Side-chain changes in a minibinder against a DUF2946 family protein

This site on a DUF2946 family protein from Pseudomonadota poses a problem of mixed chemistry. An arginine-rich helix, hydrophobic side chains on strands, and loops bearing tryptophan, histidine and glutamine must all be accommodated by one 87-residue binder. The structures and effects described here are computed, with every outcome decided by a prediction of the interface and none by experiment.

Target: MDRSVIRTMARWPNVPAVYGWMSLDCRGHWRLQGQPVVHRGAIAFMNRNYACGADGQWYFQNGPQRVFVDLDYTPWIYSLDGAGVLIDHVENPVKELRGAWIDEEGNLLFLGERGIGLLSDRDLASMSDHLRHSDGAACDEHSIERLIQASGSVRSRRICLVWNNKPIDVKLLRRDQVAGEFGFDPRPQAPDDG

Starting design: MDDKKFDEILDEAEKLLKKNNVSKALFAFFISLIPNVVNASDDPDDRADAAYSILELRGKVMYKLVGGDKETRDKFRDLLDRYIGLL

In silico complex, binder last:
Amino acid sequence: MDRSVIRTMARWPNVPAVYGWMSLDCRGHWRLQGQPVVHRGAIAFMNRNYACGADGQWYFQNGPQRVFVDLDYTPWIYSLDGAGVLIDHVENPVKELRGAWIDEEGNLLFLGERGIGLLSDRDLASMSDHLRHSDGAACDEHSIERLIQASGSVRSRRICLVWNNKPIDVKLLRRDQVAGEFGFDPRPQAPDDG
Amino acid sequence: MDDKKFDEILDEAEKLLKKNNVSKALFAFFISLIPNVVNASDDPDDRADAAYSILELRGKVMYKLVGGDKETRDKFRDLLDRYIGLL
Repeated sequence: MDRSVIRTMARWPNVPAVYGWMSLDCRGHWRLQGQPVVHRGAIAFMNRNYACGADGQWYFQNGPQRVFVDLDYTPWIYSLDGAGVLIDHVENPVKELRGAWIDEEGNLLFLGERGIGLLSDRDLASMSDHLRHSDGAACDEHSIERLIQASGSVRSRRICLVWNNKPIDVKLLRRDQVAGEFGFDPRPQAPDDG
Repeated sequence: MDDKKFDEILDEAEKLLKKNNVSKALFAFFISLIPNVVNASDDPDDRADAAYSILELRGKVMYKLVGGDKETRDKFRDLLDRYIGLL
């Protein structure tokens, strides 16, 4: 910890946590009061200090201060790097893909080893090339639309994601159910004890 | 870092927090953020770029965090500029 931070803590030992200042958008950008954080060093610092607290509340640990994060959607945002590797928004590769979902707007969601994440819309077309029907047939441009319109008729309309040569069933899940299903709080609030 | 000059910055910050509705949380946010980003590099150009980027971000959000009191915003800017000059 930097000397200036240590000296400040000696003066102000009980630094309050912050709520409602910081957010993570659907493309994995940090925002402070709506303004994008664009400096790569600042982004790197925020990325390596991003963590989940009690009750599924995600935060950035800024030295002694917890800065709780509003989530536009999911706590992780996934994307493809220049080599086609699936990475999270804090630039770690995804090693294990435990599940996949499509929401009612056609967004693709993954459960990685670190949690549930939205695939950035910039990579949706590329990742869709890995979708297959359960019989192995390639998906066409309307396969996802038909799955969404069928509203869970699973017998005849299953879609799988082929990832690392393994098929993963792709299920429907509504956007408003994602936080409850995966146990995170998209809008942390200060405790109501005062 | 010049510890005496830094202590003067902290003294002035405490007066500002008493006089105006500047939250302790806001000042602590930038005091903690700045050195963690600036001191990540020993290259003077990288350090200057980090400092300018954080000051630009502060400028963009300051009105939302401190309100319309220009004197308070200018004092807050001055304190952070001087703090960066000590790093």

Each variant is made from the best design so far and compared with it. Residues belong to the binder unless identified as the target's.

L57I+L65P, both in helix 3, gives a predicted loss. L57 rests against target L32 and L65 against target W21 and Q33, whereas I57 only grazes target L32 and P65 hardly reaches target Q33. In helix 1, E14 also loses its hydrogen bond and packing with target W12. Poorer hydrophobic contact may be responsible, as may proline's tendency to disrupt a helix.

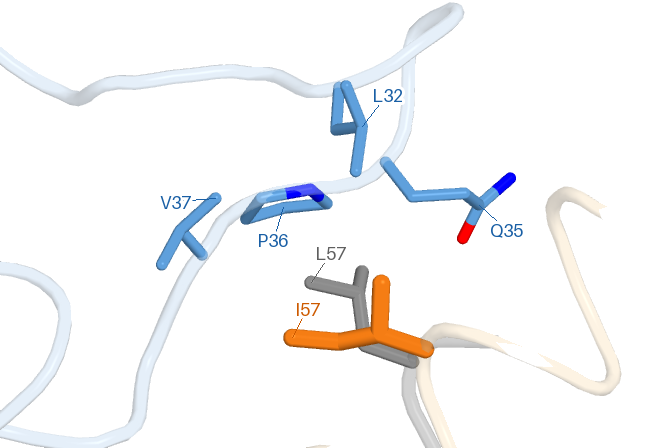
L57I is shown with target L32, Q35, P36 and V37, with the old side chain gray, the new one orange and target residues blue. These views use one predicted model apiece and draw its polar contacts as dashes; the text counts only contacts that most of the models share.

S32E+N36I, in helix 2, is predicted to destabilize the complex severely. In the starting design, S32 lies against target N62 and N36 against target F45. The variant cannot be placed reliably on the target, so its contacts are unknown. A longer, charged side chain may fit poorly where serine sat, although N36I could matter as much.

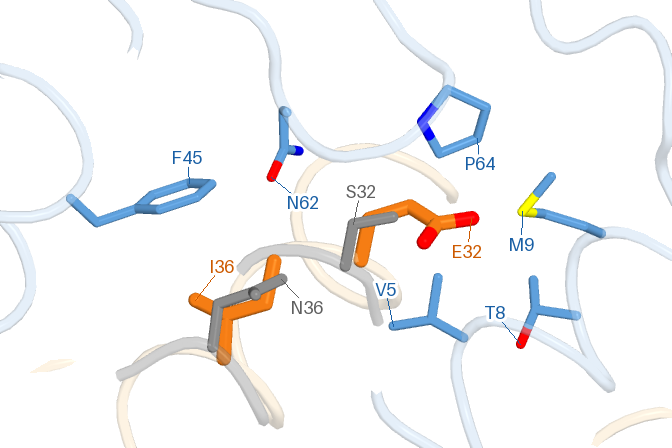
S32E+N36I is shown among target V5, T8, M9, F45, N62 and P64.

A large predicted loss follows F29L+L33Y, also in helix 2. F29 nestles among target W21, L32 and V67, L33 meets target F45, and both form backbone hydrogen bonds to target N62. No dependable binding arrangement emerges for the variant. Leucine plausibly underfills the aromatic ring's space, while tyrosine brings bulk and a hydroxyl to a nonpolar contact.

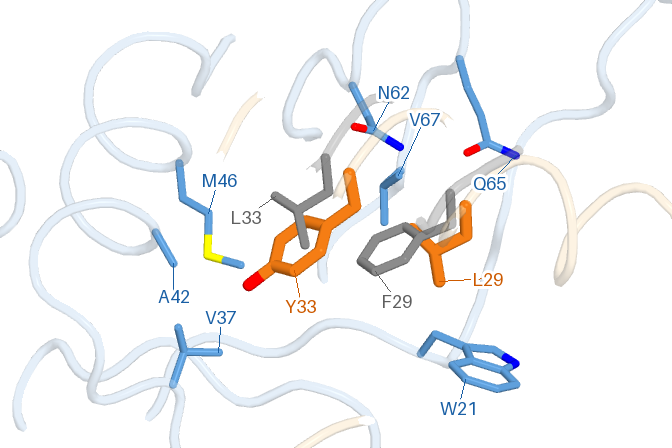
F29L+L33Y appears with target W21, M46, N62 and V67.

L10M+K64Y is predicted to weaken the complex greatly. In helix 1, L10 touches target T8 and R11, but methionine keeps only the latter. In helix 3, Y64 still lies against target Q33 but lacks the hydrogen bond that lysine donates to that residue's backbone. Either missing interaction could contribute.

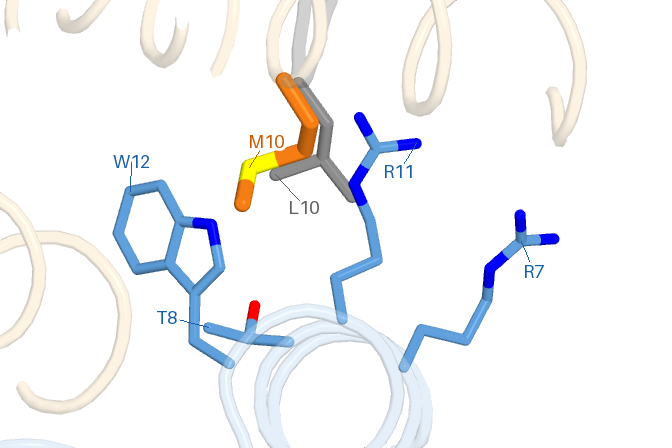
L10M is shown beside target R7, T8, R11 and W12.

For F30L+L33Q, in helix 2, the predicted loss is large. F30 only brushes target L32 beforehand, while L33 sits against target F45, and the variant's position on the target is too uncertain to assign new contacts. Glutamine, like tyrosine, introduces a polar group at position 33, which suggests a preference for a nonpolar side chain, though neither is tested alone.

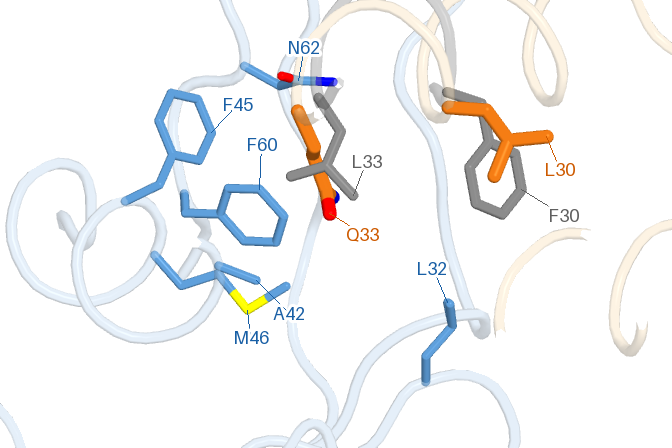
F30L+L33Q appears with target L32, F45, M46, F60 and N62.

N39D+M62V is predicted to destabilize the complex. N39, in helix 2, makes marginal contact with target D2, and aspartate there puts two negative charges close together. Position 62, in helix 3, has no consistent target contact with either side chain. Repulsion is a reasonable explanation, apparently not offset by new packing between A40 and target G41.

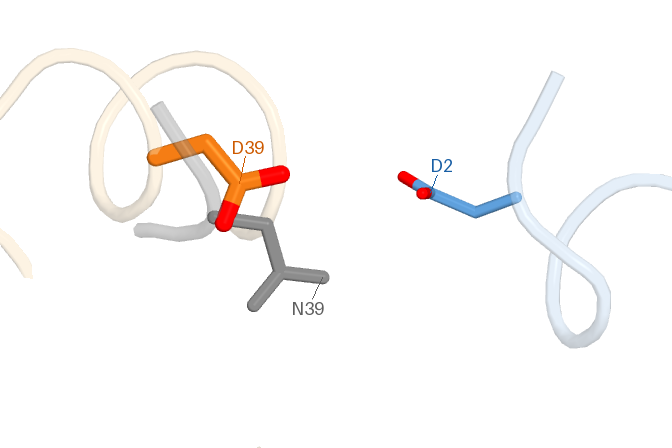
N39D is shown next to target D2.

S23P+K64R yields a predicted gain and becomes the best design so far. Loop position 23 makes no lasting target contact before or after, and R64 reproduces lysine's packing and hydrogen bond to the backbone of target Q33. E14 actually lets go of target W12, so the contacts do not explain the gain. Proline may stiffen the loop leading into helix 2.

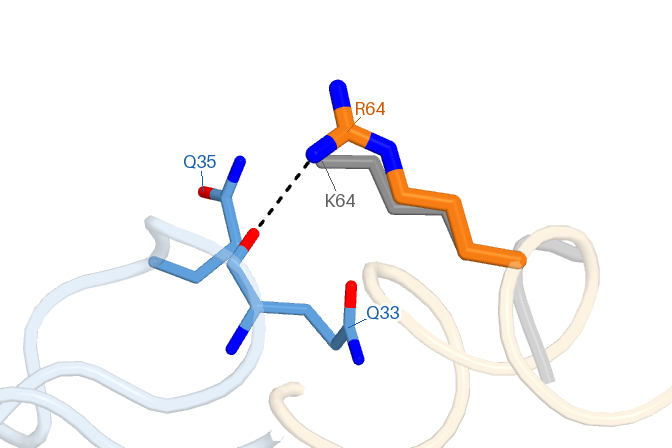
K64R is shown with target Q33 and Q35.

D7Q+S53Q brings a large predicted loss. Neutralizing D7 in helix 1 removes its salt bridge to target R7. Nearby, D3 loses its salt bridge to target R3 and its packing against target R7, and M1 leaves target S4. In helix 3, Q53 keeps serine's contact with target H39, which A50 now also meets. The loss of charge pairing seems the likelier cause.

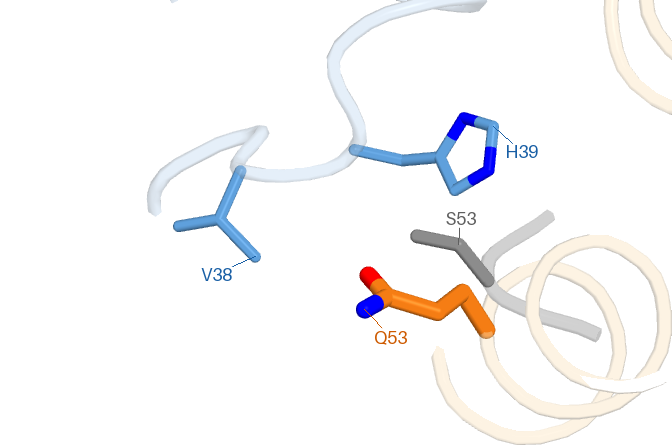
S53Q appears beside target V38 and H39.

K24F+L57W is predicted to destabilize the complex strongly. In helix 2, F24 retains lysine's contact with target W12 and adds target V15 and P16, while W57 reaches beyond target L32 to target V37 and A42. L10 and E14 pick up contact with target W12 as A13 loses it, A28 leaves target V15, and binder V37 leaves target G41. The bulky rings may displace their neighbors, so touching more of the target need not mean fitting it better.

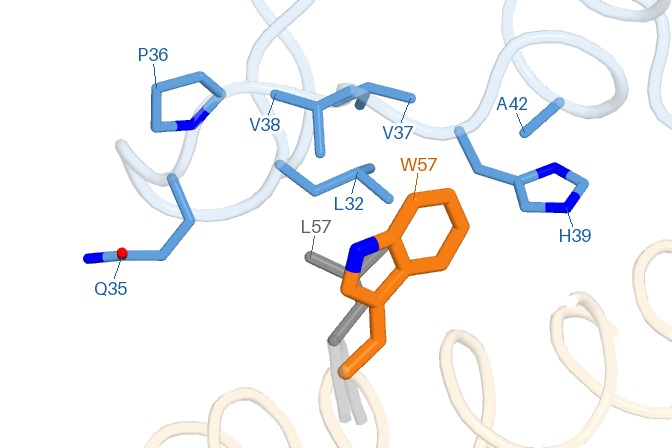
L57W is shown among target L32, Q35, V37, H39 and A42.

With K24H+L57G, the result is a large predicted loss. H24 keeps target W12 and adds target P16, but glycine gives up the packing against target L32 and may loosen helix 3. Other contacts lapse too, including the backbone hydrogen bond between F29 and target Q65. Isoleucine, tryptophan and glycine at position 57 all accompany losses, suggesting that leucine's shape suits it, although each comes with a second mutation.

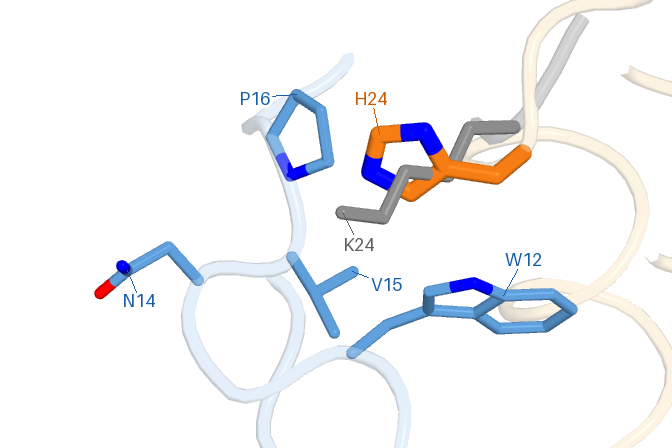
K24H appears with target W12, N14, V15 and P16.

A50H+S53E, in helix 3, is predicted to destabilize the complex substantially. A50 scarcely reaches target H39, whereas H50 forms a backbone hydrogen bond with it, and E53 lies against it as serine did. However, D49 loses its hydrogen bond to that histidine, binder V37 parts from target F45, and V61 from target Q35. Larger side chains may crowd this region, which would also fit the result with S53Q.

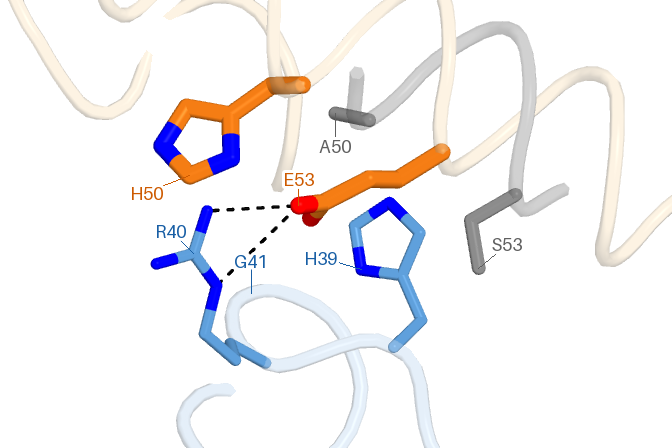
A50H+S53E is shown with target H39, R40 and G41.

S32Q+V61Y produces a large predicted loss. Q32 keeps serine's contact with target N62 and adds target P64. In helix 3, V61 touches target L32, Q33 and Q35, and tyrosine trades the last of these for a hydrogen bond to the backbone of target Q33. M1 also leaves target S4. These changes do not clearly account for so large an effect, though both longer replacements for S32 accompany losses.

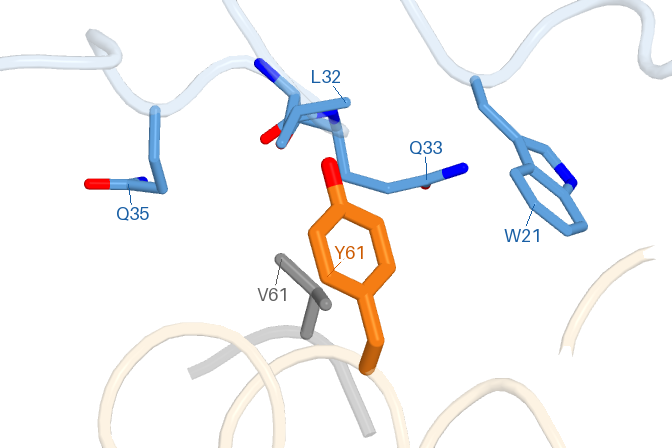
V61Y appears among target W21, L32, Q33 and Q35.

P35A+D81E is predicted to stabilize the complex, and both mutations are carried forward. A35 touches target D2 just as proline did, and position 81, in helix 4, has no regular target contact in either form. New packing joins D3 to target R3, F30 to target L32 and L57 to target Q35, while A13, F29 and I31 give up contacts with target W12, Q65 and T8, respectively. Removing a proline from within helix 2 may let it settle more favorably, but D81E could also contribute.

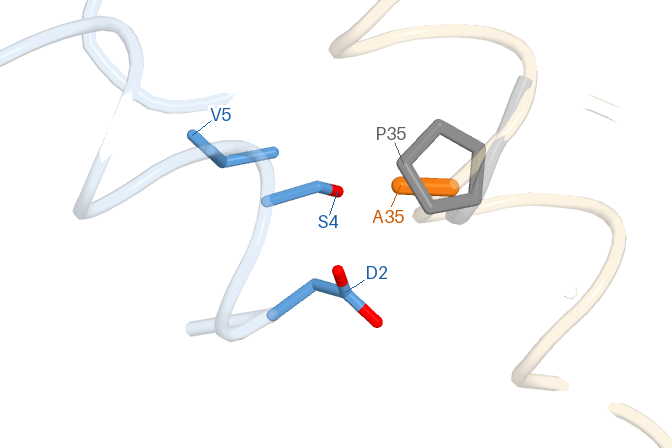
P35A is shown beside target D2, S4 and V5.

M1Q+F30M leads to a large predicted loss. At the binder's N terminus, M1 lies against target R3 and S4, and F30 now rests on target L32. Neither replacement holds a steady contact. S32 also separates from target N62, although N36 gains a hydrogen bond to it and F29 reaches target V18. Lost nonpolar packing at either mutated position could explain the result.

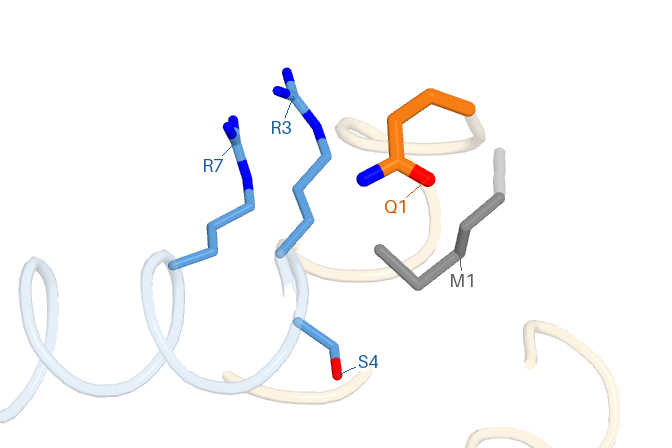
M1Q appears with target R3, S4 and R7.

N39H+Y83E is predicted to destabilize the complex markedly. In the best design so far, N39 hydrogen-bonds to target D2, which histidine only skims. In helix 4, E83 preserves tyrosine's hydrogen bond to target S4 but not its packing. M1 and D3 also lose packing against target R3, and L57 against target Q35. Both the amide and the aromatic ring may supply something their replacements cannot.

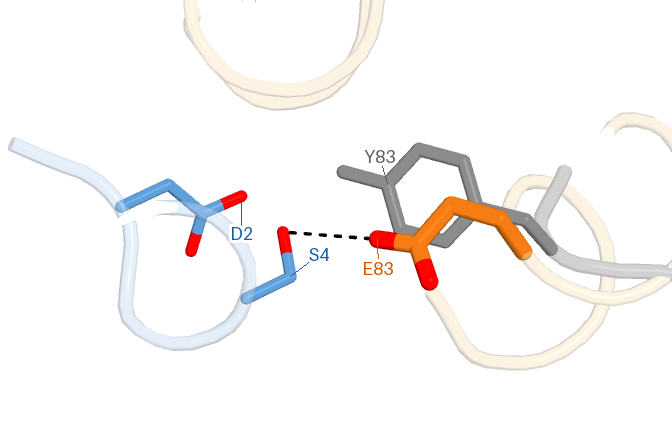
Y83E is shown with target D2 and S4.

K24P+R64K gives a predicted gain and is retained. P24 rests against target W12 as lysine did, and the restored K64 stays against target Q33, hydrogen-bonding to its backbone where arginine also bonded to that residue. L10 gains packing with target R7 and a backbone hydrogen bond with target R11, A25 replaces A28 against target V15, and D3 loses packing with target R3. Proline is often well tolerated at the start of a helix and may steady helix 2, though its effect is not isolated.

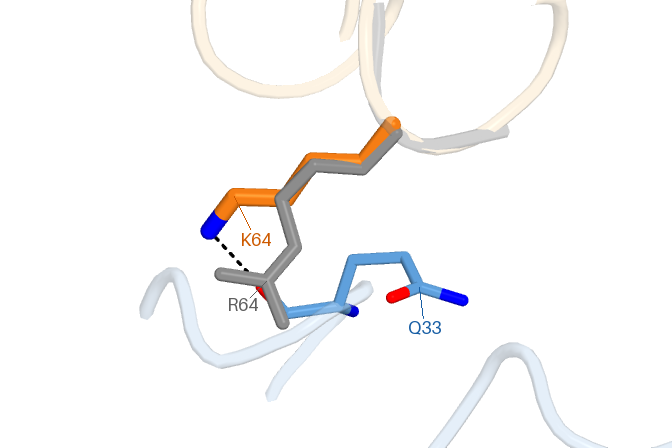
R64K appears next to target Q33.

The best design overall carries S23P+K24P+P35A+D81E, with position 64 back to lysine. It shows a large predicted gain over the start, and its interface is modelled with confidence.

Final design: MDDKKFDEILDEAEKLLKKNNVPPALFAFFISLIANVVNASDDPDDRADAAYSILELRGKVMYKLVGGDKETRDKFRDLLERYIGLL

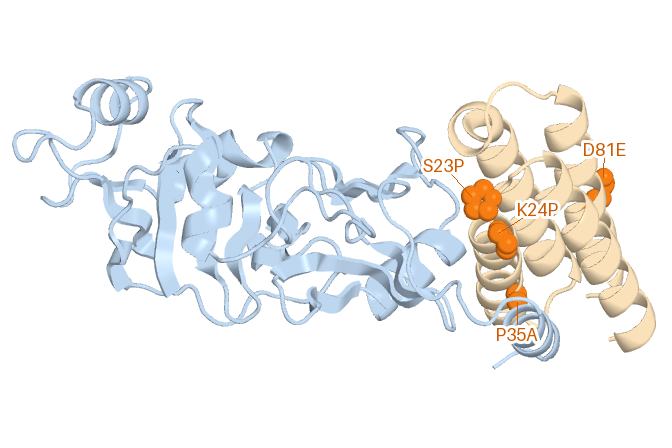
The whole final complex is shown with the target pale blue, the binder pale orange and side chains that differ from the start as orange spheres.

Against this target, the predictions favor a hydrophobic center on helix 2, with aromatic F29 among target W21, L32 and V67, F30 against target L32, and aliphatic L33 against target F45 and M46. Helix 3 extends that surface with L57, V61 and L65, while lysine or arginine at position 64 hydrogen-bonds to target Q33. On helix 1, acidic D3, D7, D11 and E14 pair with target R3, R7 and R11, with nonpolar M1 and L10 packing alongside. Small side chains appear to suit positions 32 and 53, as does a neutral amide at 39 facing target D2 and tyrosine at 83 against target S4.

Proline is favored around the start of helix 2, but not at positions 35 or 65 in the helices. The predictions also argue against neutralizing D7, placing an acid beside target D2, making position 33 polar, or changing the size or branching of L57. Because every variant carries two mutations, each of these single-position preferences remains an inference.